Engineer: The target is the putative Se/S carrier protein-like domain-containing protein from Desulfosporosinus, possibly just one domain of it: MESSELYFAIFFTTSGAIRFNRFLRNNNIVAEVKPVPRNISTSCAVGVEFYYKGDLSMLLIQDIKQLYNIKSNQYILKYAKSH

The starting design is a 94-residue minibinder: GDPPVPREIEISWRDPDDPDKNRIITVRSTVPLRKKDKTPKGIEEIASAVLNDLIRAAGLLENPGKPFSDDFVDALEAAHKVLEAKVEAELDAL

Co-folded model of the target and the binder:
Amino acid sequence: MESSELYFAIFFTTSGAIRFNRFLRNNNIVAEVKPVPRNISTSCAVGVEFYYKGDLSMLLIQDIKQLYNIKSNQYILKYAKSH
Amino acid sequence: GDPPVPREIEISWRDPDDPDKNRIITVRSTVPLRKKDKTPKGIEEIASAVLNDLIRAAGLLENPGKPFSDDFVDALEAAHKVLEAKVEAELDAL
Repeated sequence: MESSELYFAIFFTTSGAIRFNRFLRNNNIVAEVKPVPRNISTSCAVGVEFYYKGDLSMLLIQDIKQLYNIKSNQYILKYAKSH
Repeated sequence: GDPPVPREIEISWRDPDDPDKNRIITVRSTVPLRKKDKTPKGIEEIASAVLNDLIRAAGLLENPGKPFSDDFVDALEAAHKVLEAKVEAELDAL
């Protein structure tokens, strides 16, 4: 694989985060469950950090609330689920 | 209405820093239950809110750069399934 990007996914529920982590690992994507940084939404206390290369649309069917790209320790919003 | 029902939730997992020990966390949760919550989505959301209360109460958010161990995540998943069954039973009793 050529270069992957680092992402952090935020969910509506803790169960959503657990399911997404399992989904990624079942697809051989390196993923970890981590606390959500304090400067991001606190409605769900945990999120999923993962490396990914490919079309983001494949991930967005997984009921993600928000998806951030992490570059140089900065969180860049790439997707937020609308109302 | 439907008063909150206290829940005591215990989660145990292998201590990542000491393989001969388990870590155990117990927290009480009073997430409200209502008859209108008796749907698959409502049950999932309540179970998840209880787990979120536990994670916050246990102080597990103090190190945002440190990933949770696989054993902990497995324990959360197992607890979620148990909580869904418990919440459904409690809703049936309303």

Where do they meet?

Analyst: Binder helices 1 and 2 and their connecting loop cover the target's helix from Thr14 to Arg25, its strand from Ala31 to Pro35, and nearby Ala45 and Val46. All structures and outcomes here are predicted, and none is measured.

Engineer: The first step is N52A, in binder helix 1. What happens?

Analyst: Predicted binding is essentially unchanged, so the start remains the incumbent. Asn52 hydrogen-bonds to the target's Ala45 backbone, while alanine only grazes Ser43 and Ala45. That bond appears dispensable.

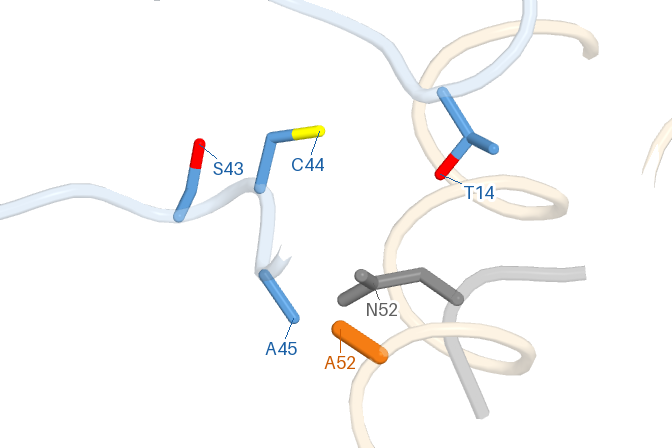
N52A beside target Thr14, Ser43, Cys44 and Ala45, with the old side chain gray, the new one orange and target residues blue. Each close-up shows one of several predicted models, with close polar atoms joined by dashes; only those that persist from model to model count as bonds in the text.

Engineer: And N52Q/P67N, reaching into the loop too?

Analyst: The pair underperforms in silico. Gln52 bonds to the target's Ser43 and Ala45 backbone, but Asn67 gives up proline's packing against target Glu32 and Lys34. That loss may outweigh the gain, though neither replacement is isolated.

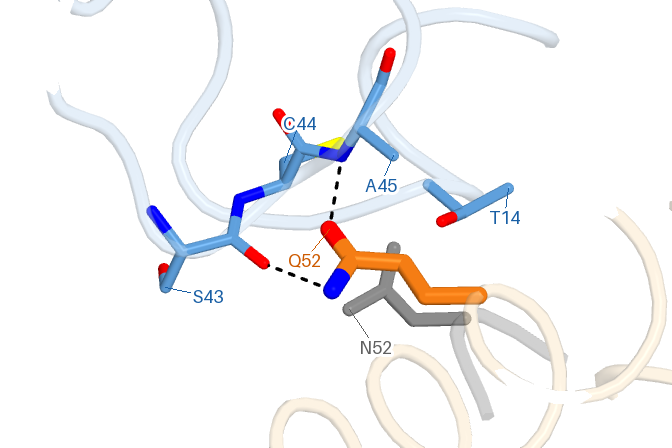
N52Q near target Thr14, Ser43, Cys44 and Ala45.

Engineer: What about N52R/V73G, one in each helix?

Analyst: Together they are expected to hurt severely, and no reliable pose emerges. Arginine may crowd the space by target Ala45, while glycine removes Val73's packing on target Val33 and tends to destabilize helices. Either could be responsible.

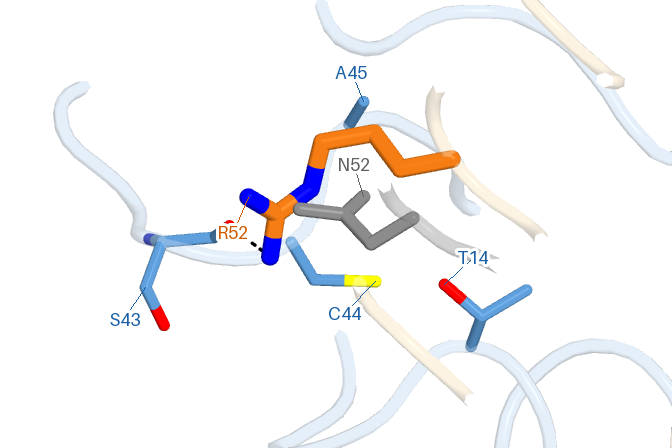
N52R near target Thr14, Ser43, Cys44 and Ala45.

Engineer: How does S48Y fare in helix 1?

Analyst: It is predicted to weaken binding sharply. Ser48 sits against target Thr13 and hydrogen-bonds to Ser15's side chain and backbone. With tyrosine the complex cannot be modelled confidently, which suggests there is no room for a ring.

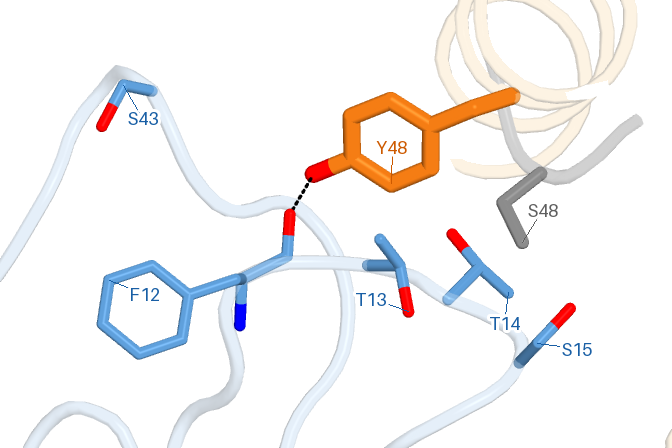
S48Y among target Phe12, Thr13, Thr14, Ser15 and Ser43.

Engineer: What does L60P do in the loop?

Analyst: Predicted binding is reduced. Leu60 only brushes target Pro35, and proline makes no lasting contact. However, neighboring binder Leu61 loses its packing on target Pro35 and Ala45, so proline's constrained backbone probably reshapes the loop.

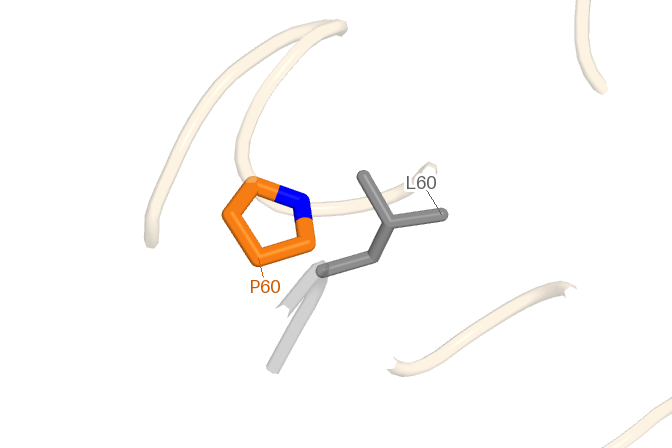
L60P, with no target residue close enough to draw.

Engineer: And L76V, in helix 2?

Analyst: It performs about level with the incumbent in silico and is not kept. Both side chains rest on target Ile18, so a shorter hydrophobic group seems sufficient.

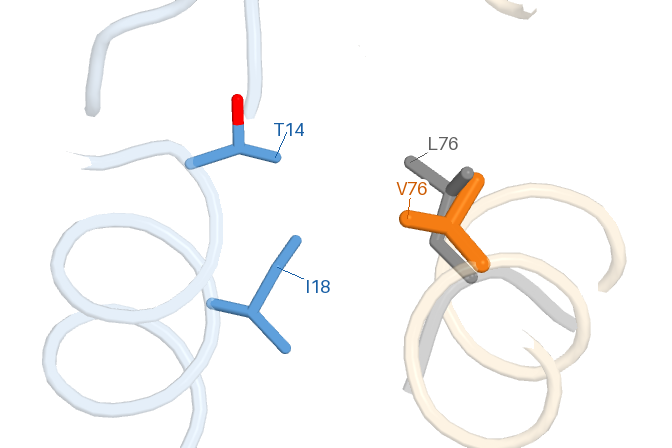
L76V near target Thr14 and Ile18.

Engineer: What comes of P67A in the loop?

Analyst: It is expected to enhance affinity and becomes the incumbent. Alanine preserves proline's packing on target Glu32 and Lys34. A few contacts elsewhere disappear, so the contacts don't explain the gain; a less constrained backbone may help the loop settle.

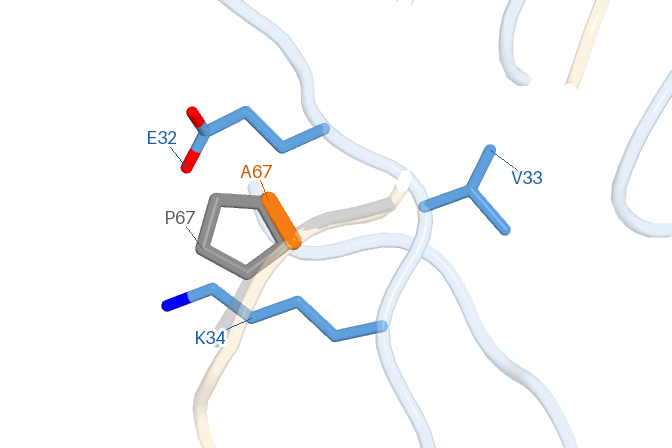
P67A beside target Glu32, Val33 and Lys34.

Engineer: How about E44Q, in helix 1?

Analyst: That is expected to hurt. Glu44 forms a salt bridge with target Arg19 and a hydrogen bond with Ser15. Glutamine, similar in size but neutral, scarcely reaches either, which points to the charge as the anchor.

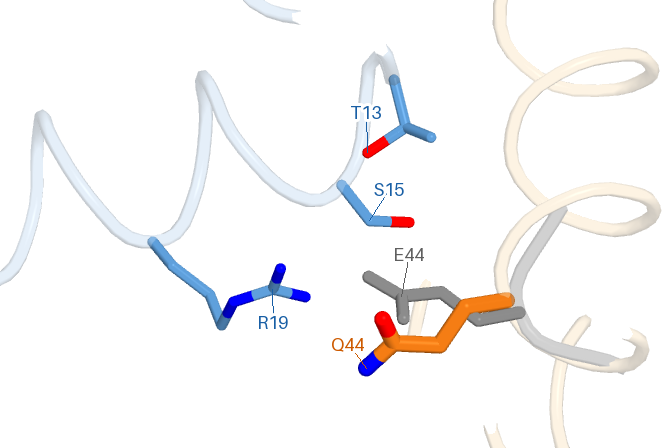
E44Q near target Thr13, Ser15 and Arg19.

Engineer: And A85P, late in helix 2?

Analyst: Predicted binding hardly moves, and the incumbent stays. Neither residue keeps contact with the target. Proline usually disrupts helices, but this position may be remote enough to spare the interface.

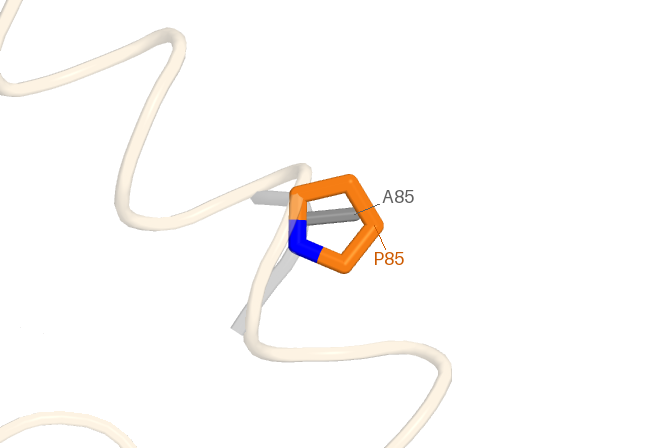
A85P, with the old binder laid onto the new pose and no target residue close enough to draw.

Engineer: What does D70S do, early in helix 2?

Analyst: It is expected to reduce affinity. Asp70 pairs with target Arg25, whereas serine makes no stable contact, probably being too short. Binder Asp74's salt bridge to target Arg22 also disappears.

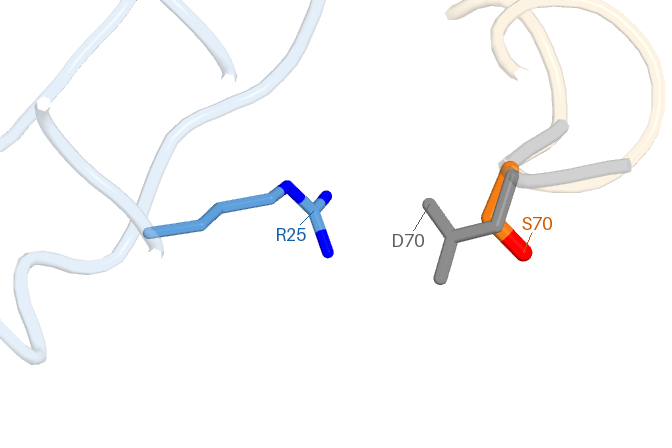
D70S near target Arg25.

Engineer: And H80Y, further along that helix?

Analyst: It outperforms the incumbent in silico and takes its place, carrying P67A along. Both rings pack on target Ser15, while binder Leu76 slips off target Ile18. Tyrosine's larger ring may cover the serine better, though no new contact shows this.

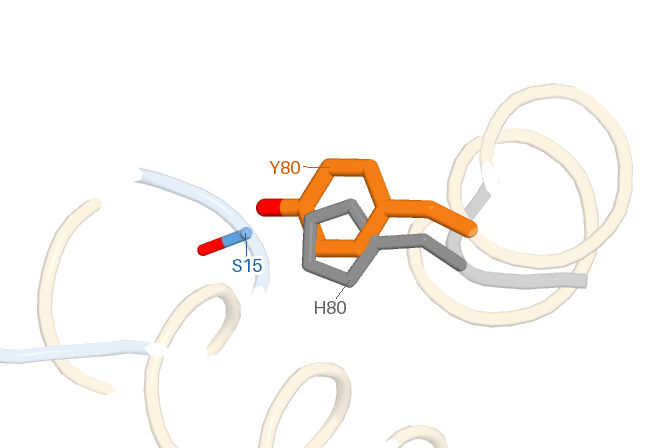
H80Y beside target Ser15.

Engineer: How does I55M do in helix 1?

Analyst: The replacement is predicted to weaken binding. Both residues pack on target Val46, and nearby hydrogen bonds rearrange. Rigid, branched isoleucine may fit better than flexible methionine.

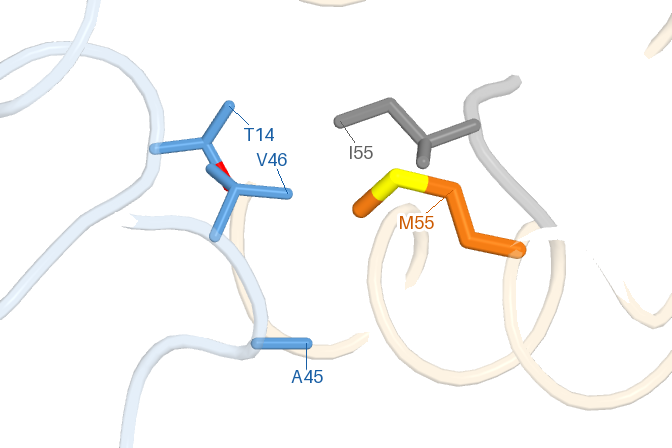
I55M near target Thr14, Ala45 and Val46.

Engineer: What about E77D, in helix 2?

Analyst: Predicted binding is reduced. Aspartate retains glutamate's packing on target Ile18 and salt bridge with Arg22, so the contacts offer no explanation. Its shorter reach or lower helix propensity could be the cost.

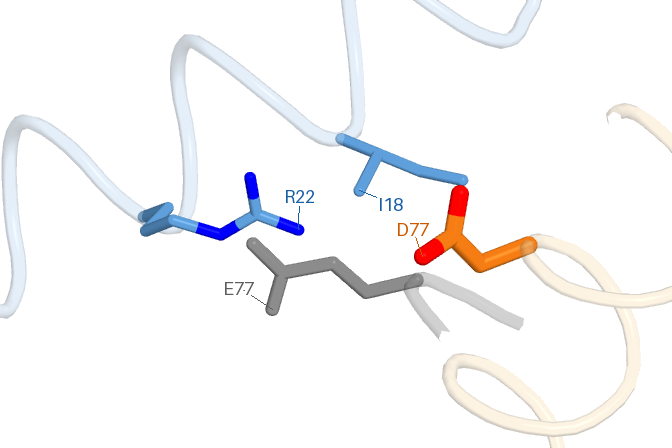
E77D beside target Ile18 and Arg22.

Engineer: And R34S/D70Q, in an earlier loop and helix 2?

Analyst: Predicted binding is improved, and both join the incumbent. Binder position 34 has no persistent target contact either way. Asp70 by now only skims target Arg25, while the longer glutamine packs against it and hydrogen-bonds to both Arg25 and Asn21. Binder Leu76 also regains target Ile18. Glutamine is a plausible cause, but its share cannot be separated from that of R34S.

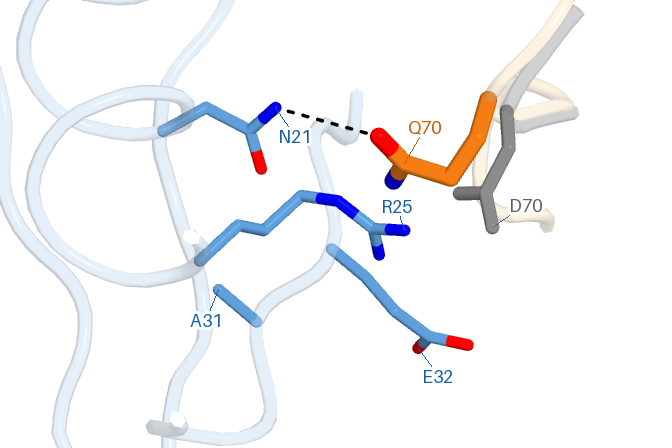
D70Q near target Asn21, Arg25, Ala31 and Glu32.

Engineer: What happens with L61Q, in the connecting loop?

Analyst: It underperforms by a wide margin in silico. Leu61 lies on target Pro35 and Ala45, and glutamine holds neither. This nonpolar patch seems to offer little to an amide.

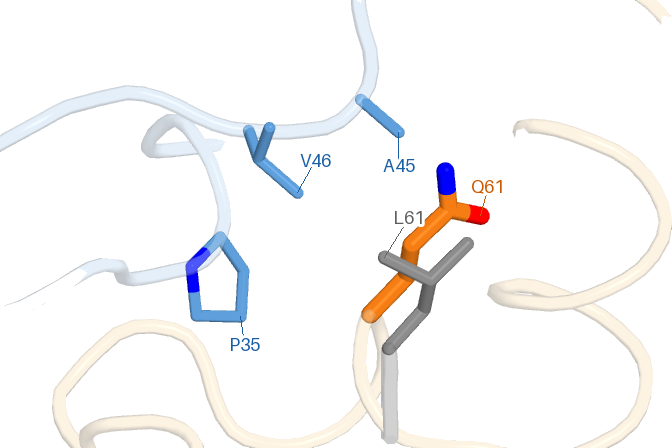
L61Q near target Pro35, Ala45 and Val46.

Engineer: And Q70D/E77D, both in helix 2?

Analyst: The combination is expected to hurt and is dropped. Asp70 trades glutamine's hydrogen bonds and packing for a salt bridge with target Arg25, while Asp77 keeps glutamate's partners. The pose shifts, and binder Glu44 loses its bonds to target Thr13, Ser15 and Arg19. Since E77D underperforms alone, this cannot establish what Q70D costs.

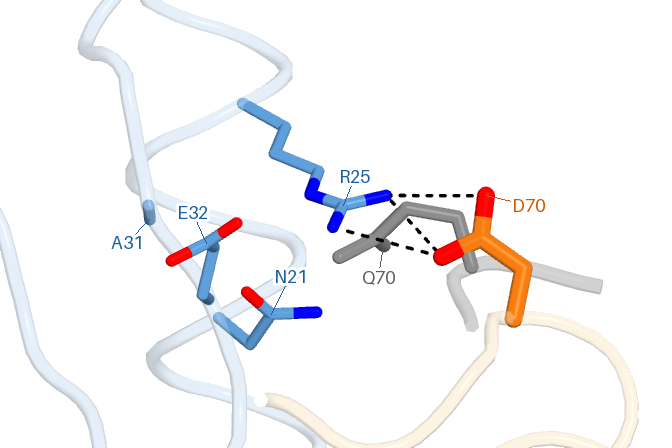
Q70D near target Asn21, Arg25, Ala31 and Glu32.

Engineer: Which design is best overall?

Analyst: R34S/P67A/D70Q/H80Y, which far outperforms the start in silico and has a confidently modelled interface: GDPPVPREIEISWRDPDDPDKNRIITVRSTVPLSKKDKTPKGIEEIASAVLNDLIRAAGLLENPGKAFSQDFVDALEAAYKVLEAKVEAELDAL

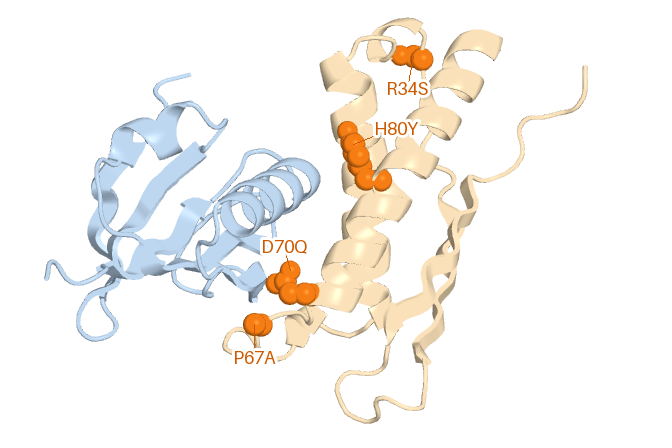
The final complex, with the target pale blue, the binder pale orange and side chains that differ from the start as orange spheres.

Engineer: So what does this target want from a binder?

Analyst: The predictions favor hydrophobic cover around the target's strand, with binder Leu61 on Pro35 and Ala45, and isoleucine at 55 near Val46. Binder Phe68 and Val73 also pack on target Val33, with Phe68 adding a backbone hydrogen bond, though neither is varied alone. Alanine is preferred to proline at 67.

Along the target's helix, they favor binder Glu44 facing Arg19, Glu77 alongside Asp74 facing Arg22, and probably Gln70 reaching Asn21 and Arg25. Target Ser15 suits a small serine at binder position 48 and tyrosine at 80. Binder position 52 tolerates alanine, and 76 valine.

The predictions argue against bulk at 48, a polar residue at 61, proline at 60, methionine at 55, losing the charge at 44, and shortening to serine at 70 or aspartate at 77.